# Designing a minibinder for a DUF3240 domain-containing protein

The target is a DUF3240 domain-containing protein from Fusobacteriales.

Target sequence: MYFMFLKIIDIDYKDDIFLALESVEIDKASYVEGNNLDSILRDEMPIFKGFFKTEEDKSKKVILITALVKEKKQIDDFINILKEADIDIENDDIIRVVAWKVDYIFDKIEKS

Starting binder: MMEFDEEFLYKLIEKLIEAIKNPPNKKVYRKRRRKLKIFYVIAKRRLGNDPSLQKLLKKVGRKL

This is the structural model for those sequences.
Amino acid sequence: MYFMFLKIIDIDYKDDIFLALESVEIDKASYVEGNNLDSILRDEMPIFKGFFKTEEDKSKKVILITALVKEKKQIDDFINILKEADIDIENDDIIRVVAWKVDYIFDKIEKS
Amino acid sequence: MMEFDEEFLYKLIEKLIEAIKNPPNKKVYRKRRRKLKIFYVIAKRRLGNDPSLQKLLKKVGRKL
């Protein structure tokens, strides 16, 4: 069991990333919308105001996703699906993902 | 959990192919094409040996 922390840096890809997550059965995920700290610092420094006024307002938001993932393979497949779909996550700042093994889980007992 | 069975993928891919033909603008076209590409990748991974879908997948692959 792994805990996955996924950041969507370019939210234009939000729907694509959600679809890819569901396709590999990472479907018990939660997300929050956050702010890019870099864009906040630019807005609070008046000397830079105007320099970043192209499409930066759309890039001020990020999405943070947490999920419990049963197998590392699901994360590997998620990454490969994005690459195979020509989403250039290796060269562009689109996502960032980390995952680690979980030593303790408290959850509702699943009755099947 | 969304079920990616053969019938669902087939119908969705056909709808996306039609939606690419008459987009209202280039931004919508790029998003629809990107969604078609990711569904194509998912379908190819799950249903690559299904003969009834292989013709559709080859047709979509030529357009992508």
């Amino acid at each position: 069991m792994y805990f996955m922390f996924l950041k969507i840096i370019d939210i234009d890809y939000k729907d694509d990333i959600f679809l890819a997550l569901e396709s590999v059965e990472i479907d018990k995920a939660s997300y929050v919308e956050g702010n890019n700290l870099d864009s906040i610092l630019r807005d609070e420094m008046p000397i830079f105001k105007g320099f970043f006024k192209t499409e930066e307002d759309k890039s001020k938001k990020v999405i943070l996703i947490t999920a419990l993932v049963k197998e590392k393979k699901q994360i590997d497949d998620f990454i490969n699906i994005l690459k195979e779909a020509d989403i250039d996550i290796e060269n562009d700042d689109i996502i960032r993902v980390v995952a680690w093994k979980v030593d303790y889980i408290f959850d509702k007992i699943e009755k099947s | 959990m969304m079920e990616f069975d053969e019938e669902f993928l087939y119908k969705l891919i056909e709808k996306l192919i039609e939606a690419i033909k008459n987009p209202p603008n280039k931004k919508v076209y790029r998003k629809r094409r990107r969604k078609l590409k990711i569904f194509y990748v998912i379908a190819k991974r799950r249903l690559g040996n299904d003969p009834s879908l292989q013709k559709l997948l080859k047709k979509v692959g030529r357009k992508l």

All structures and binding effects described here are predicted by computation, and none has been measured.

## Candidate 1

How does the starting binder, the first working design, fare with I38→A/F39→M/V41→A?

Result: It comes out far behind in the prediction, with no reliable pose. On binder helix 2, I38 originally touches target D16, A20, I81 and A85, F39 touches target L19, and V41 meets target I81, E84 and A85. Two alanines together may strip away too much nonpolar surface.

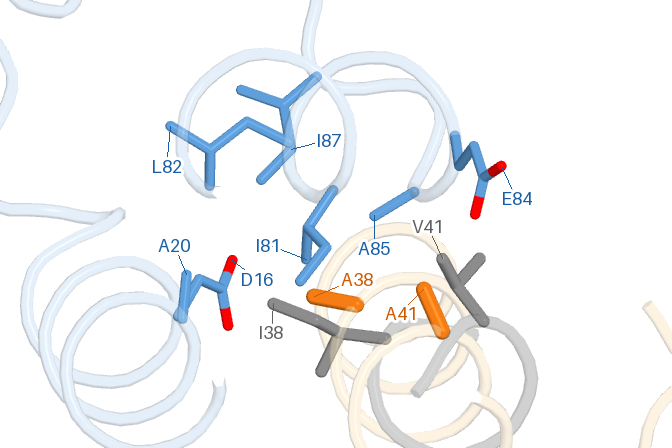
I38→A and V41→A near target D16, I81 and A85, with old side chains gray, new ones orange and target residues blue. Only one of the repeated predictions is pictured each time, with dashes for its possible hydrogen bonds; only those that persist from model to model count as bonds in the text.

## Candidate 2

What does I38→L/R45→E/R46→H do?

Result: The candidate comes out behind in the prediction and cannot be placed confidently. Binder R45 ordinarily forms salt bridges with target D77 and E84, which glutamate would likely repel. The mutations also reshape position 38 and replace R46, which hydrogen-bonds to the backbone of target S23.

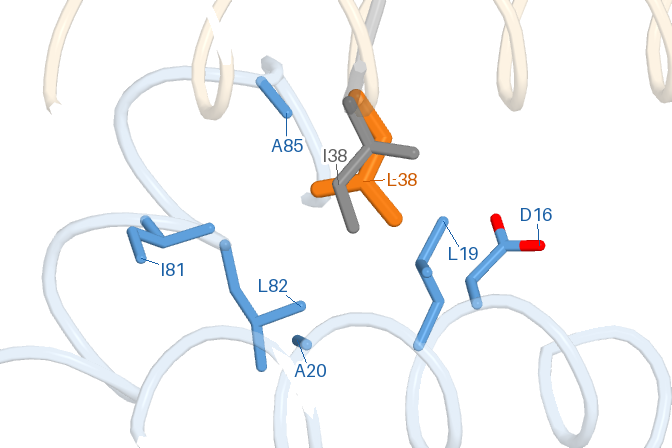
I38→L amid target D16, L19, A20, I81 and A85.

## Candidate 3

Does K37→W/V41→L help?

Result: The prediction puts it far behind, its pose uncertain. Tryptophan cannot replace binder K37's salt bridge to target D86, and the two bulkier side chains may crowd target A85, which both original residues touch.

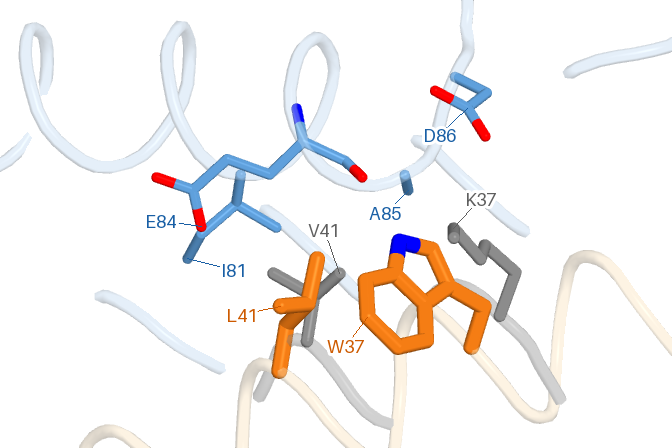
K37→W and V41→L, overlaid on the earlier pose, beside target E84, A85 and D86.

## Candidate 4

How does K31→R/R34→V compare?

Result: It comes out behind in the prediction, without a dependable pose. Arginine keeps the charge that binder K31 offers target D12. The likelier loss is R34, whose salt bridges to target D12 and D16 and hydrogen bond to the D12 backbone are impossible for a valine side chain.

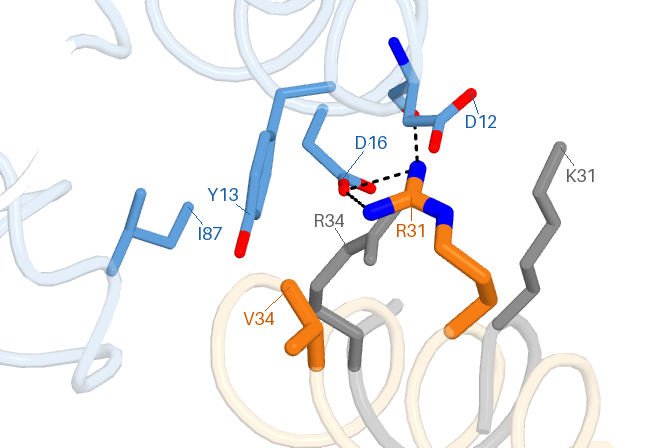
R34→V and K31→R near target D12, Y13 and D16.

## Candidate 5

What follows from K37→Q/R45→N?

Result: This pair trails in the prediction, and its placement is unclear. Neutral amides remove the charges that pair with target D86, D77 and E84, suggesting that polarity alone is insufficient along this acidic edge.

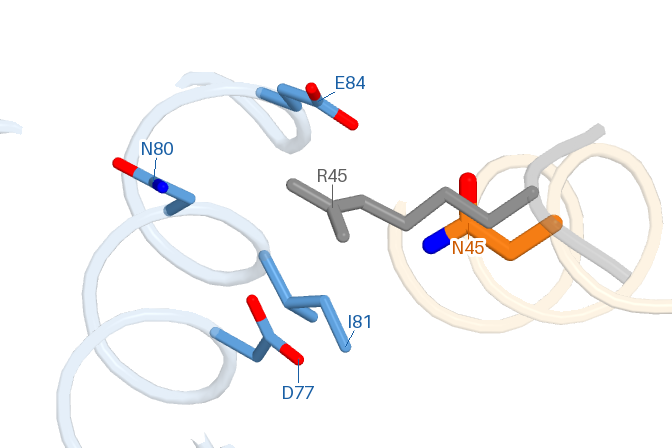
R45→N near target D77, I81 and E84.

## Candidate 6

Where does F39→A/Q54→R land?

Result: It comes out far ahead in the prediction and becomes the working design. Binder A39 only grazes target L19, while binder L12 and I38 now pack against that leucine. I38 also gains target I87 and loses A20, and binder M2 leaves target E22.

Removing the ring may let the binder settle more closely around L19. Position 54, on helix 3, has no lasting contact before or after, but its added charge could suit the acidic target, so neither mutation can take sole credit.

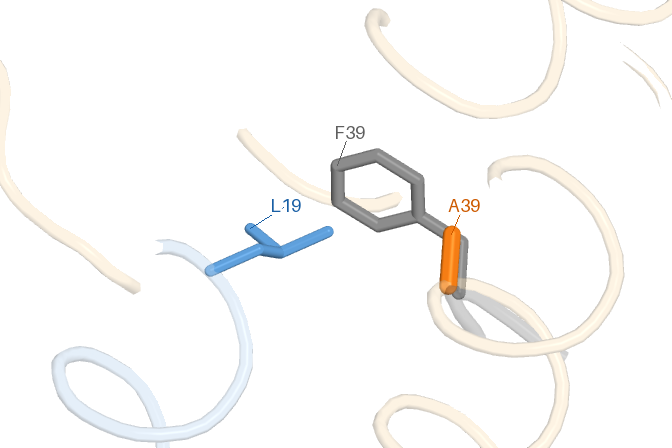
F39→A beside target L19.

## Candidate 7

With F39→A/Q54→R in place, what does K31→N/K37→M/V41→H bring?

Result: The candidate falls far behind in the prediction. The salt bridges from binder positions 31 and 37 to target D12 and D86 vanish, and the pose shifts. H41 hydrogen-bonds to target E84, and new salt bridges form elsewhere. These apparently cannot offset the losses, which include binder L12's contact with target L19.

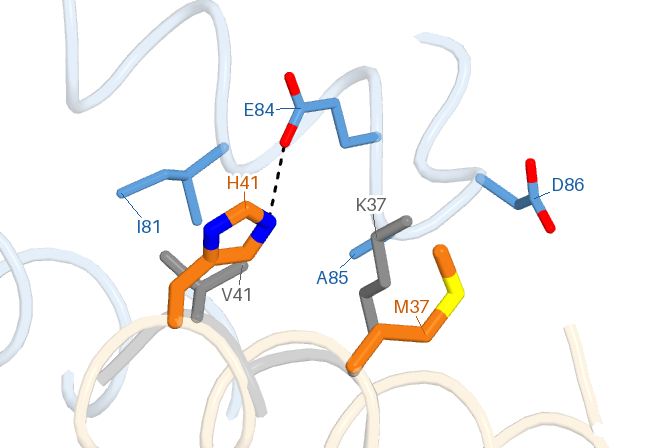
V41→H and K37→M near target I81, E84, A85 and D86, with the old binder overlaid on the new pose.

## Candidate 8

How does the prediction treat K31→Y/I42→V?

Result: It comes out far behind. Binder Y31 only brushes target D12, giving up the salt bridge. The shorter V42 keeps target L19 and S23 but no longer reaches I81. Either loss could matter, despite a new salt bridge from binder K35 to target D16.

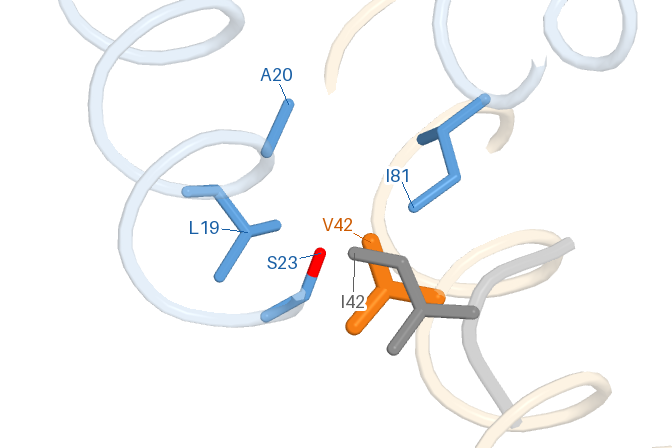
I42→V among target L19, S23 and I81.

## Candidate 9

What is the effect of M2→I/K35→F/I38→V?

Result: These mutations come out ahead in the prediction and are carried into the working design. Binder K35 touches only target L19, whereas F35 lies across D15, D16 and L19. V38 keeps target D16 and A85 but releases L19 and I87, and I2 just skims target E22. The ring's broader coverage is a plausible source of the gain, though it is not tested alone.

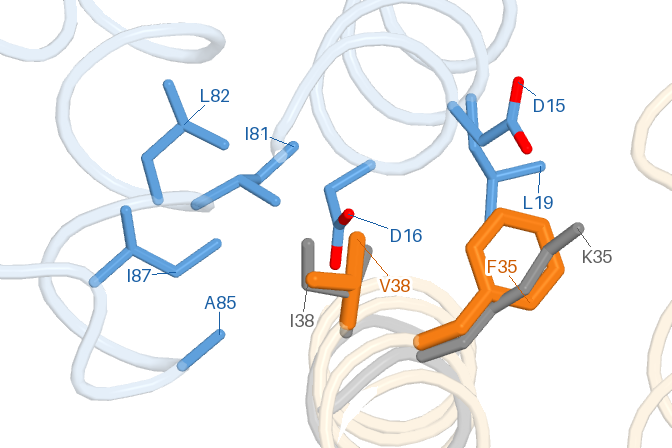
I38→V and K35→F near target D15, D16, L19 and A85.

## Candidate 10

Added to the updated working design, how does I2→A/K37→I/R45→E perform?

Result: It finishes far behind in the prediction. Binder I37 retains target A85 but loses the D86 salt bridge. E45 gives up two more salt bridges and sets a negative charge near target E84. These changes probably outweigh losing I2's faint contact.

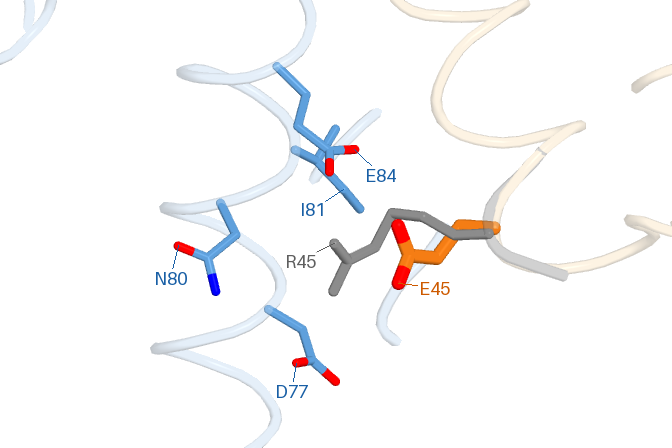
R45→E beside target D77, I81 and E84.

## Candidate 11

Does M1→S/R46→K/L56→V make a difference?

Result: It comes out about level in the prediction, so the working design stays. Like arginine, binder K46 hydrogen-bonds to the backbone of target S23, and it also packs against that residue. Position 1 still only grazes target D27, and position 56 remains without a stable contact.

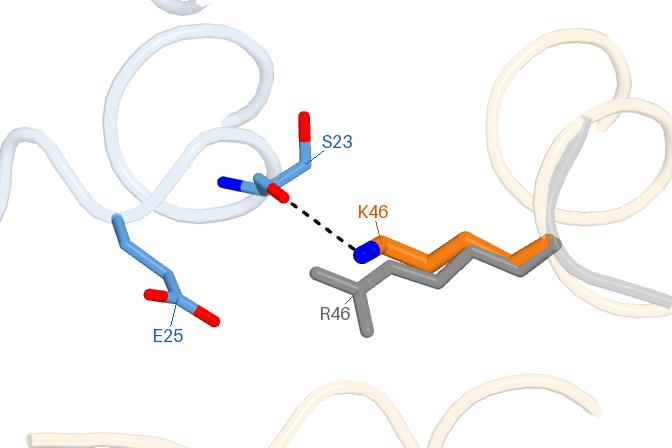
R46→K near target S23 and E25.

## Candidate 12

What happens with K31→M/R34→E/I42→L?

Result: The prediction leaves it far behind, with no convincing pose. Target D12 loses both positive partners, and binder E34 would probably be repelled by target D12 and D16. Leucine also alters the shape that fits against target L19, S23 and I81, with unknown effect.

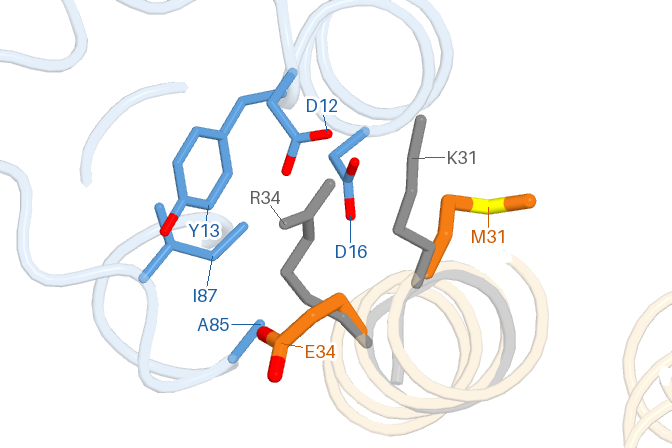
R34→E and K31→M, overlaid on the earlier pose, near target D12, Y13 and D16.

## Candidate 13

How does I2→L/R34→E/V38→D fare?

Result: It comes out far behind in the prediction, and no pose is trustworthy. Binder R34 and V38 both contact target D16, so the candidate would bring two acids toward a third. D38 would also put charge against nonpolar target A85. The peripheral I2→L seems less important.

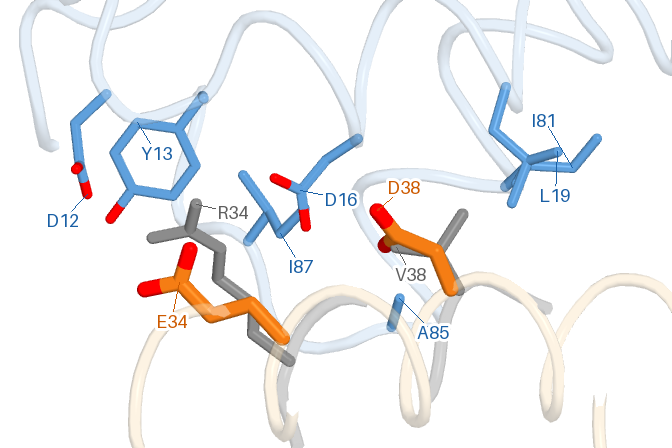
R34→E and V38→D, overlaid on the earlier pose, near target D12, D16 and A85.

## Candidate 14

What does V41→A/L47→K change?

Result: The prediction is roughly a tie, and the mutations are not kept. Binder A41 makes only light contact with target I81, E84 and A85, while V38 picks up target L19. Position 47 has no persistent contact either way. Alanine seems tolerable at 41, hinting that candidate 1 suffers more from its other mutations, although the surrounding sequence differs.

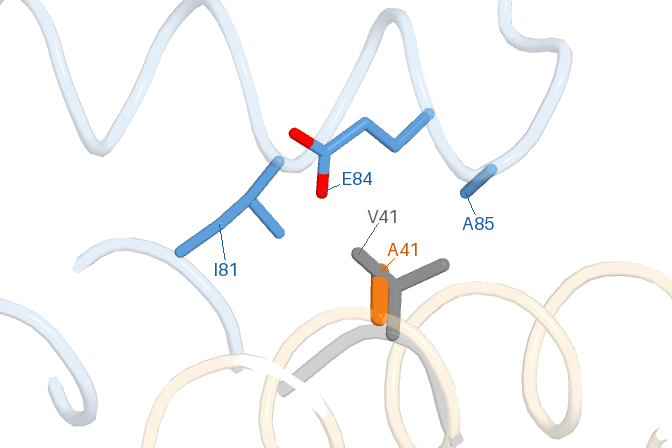
V41→A facing target I81, E84 and A85.

## Candidate 15

How does F35→I/K37→N measure up?

Result: It comes out behind in the prediction. Binder I35 only skims target D15, D16 and L19, where the ring packs. N37 trades the salt bridge with target D86 for a hydrogen bond to the A85 backbone. Reduced coverage and lost charge could both contribute.

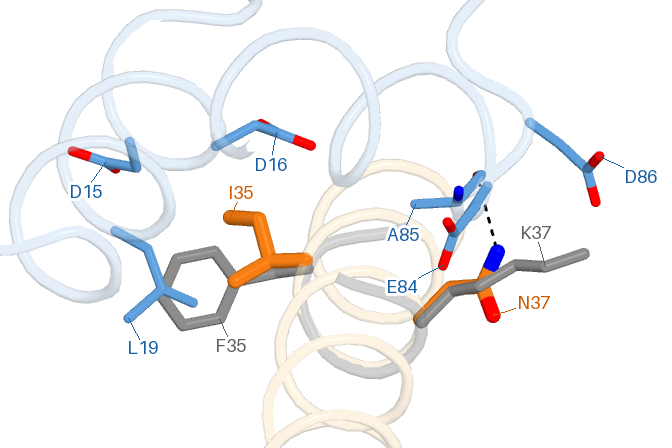
K37→N and F35→I near target D15, D16, L19, A85 and D86.

## Candidate 16

Where does F4→M/R34→H/F35→H leave the binder?

Result: It ends up behind in the prediction. Binder M4 preserves the loop's contacts with target L19, E22 and S23, and H35 keeps the ring's packing while adding hydrogen bonds to target D16. H34, however, retains only target Y13, making the loss of arginine's salt bridges and backbone hydrogen bond the likeliest cause.

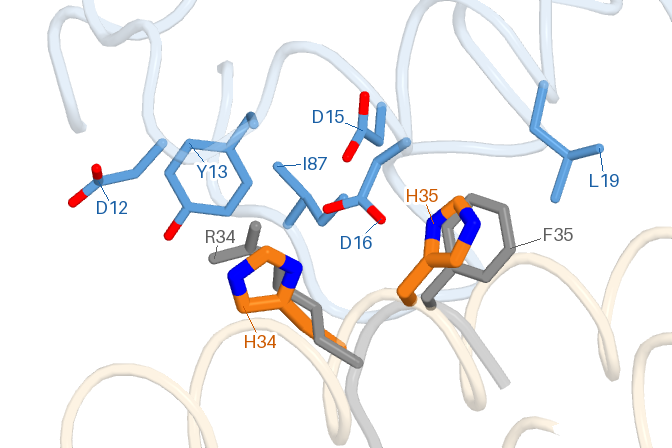
R34→H and F35→H near target D12, Y13, D16 and L19.

## Candidate 17

What comes of F4→R/K37→L/A39→H?

Result: The candidate comes out far behind in the prediction. Binder R4 loses phenylalanine's contacts, and L37 touches target D86 without a salt bridge. H39 and V38 pack against target L19, but binder L12 no longer does. This echoes the start, suggesting that a ring at 39 keeps L12 away.

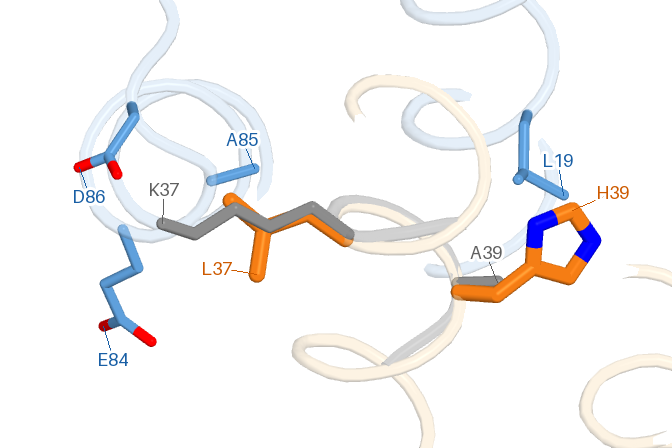
K37→L and A39→H near target L19, A85 and D86.

## What this target wants from a binder

The best design is candidate 9, carrying M2→I/K35→F/I38→V/F39→A/Q54→R. It comes out far ahead of the start in the prediction, with a confidently modelled interface.

Final binder: MIEFDEEFLYKLIEKLIEAIKNPPNKKVYRKRRRFLKVAYVIAKRRLGNDPSLRKLLKKVGRKL

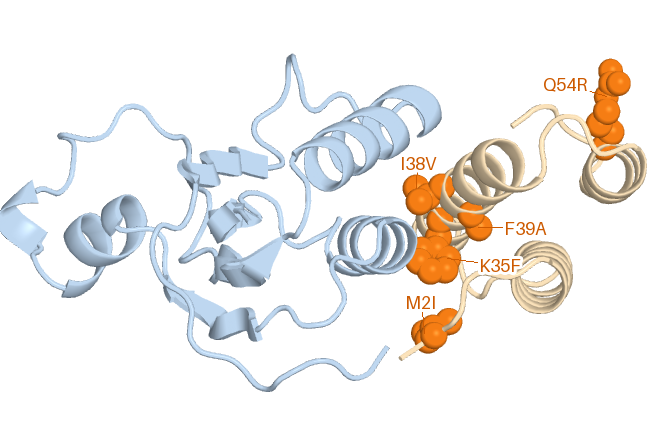
The final complex, with the target pale blue, the binder pale orange and side chains that differ from the start as orange spheres.

The predictions favor a helix with a nonpolar center flanked by positive charges. Because mutations come in groups, the preferences at individual positions are inferences.

Binder K31 pairs with target D12, R34 with D12 and D16, K37 with D86, and R45 with D77 and E84. Every candidate that removes one of these charges falls behind. At binder position 46, either arginine or lysine supplies the hydrogen bond to the backbone of target S23.

In the center, the predictions favor a ring at binder position 35 over target D15, D16 and L19, valine or isoleucine at 38, and isoleucine at 42 to span target L19, S23 and I81. Small residues suit 39 and 41: alanine at the first, valine or alanine at the second. Binder F4 and L12 complete the nonpolar cover around target L19.

They disfavor acids at binder positions 34, 38 and 45, bulk at 39 and 41, charge at 4, and neutral replacements for the salt-bridging lysines and arginines.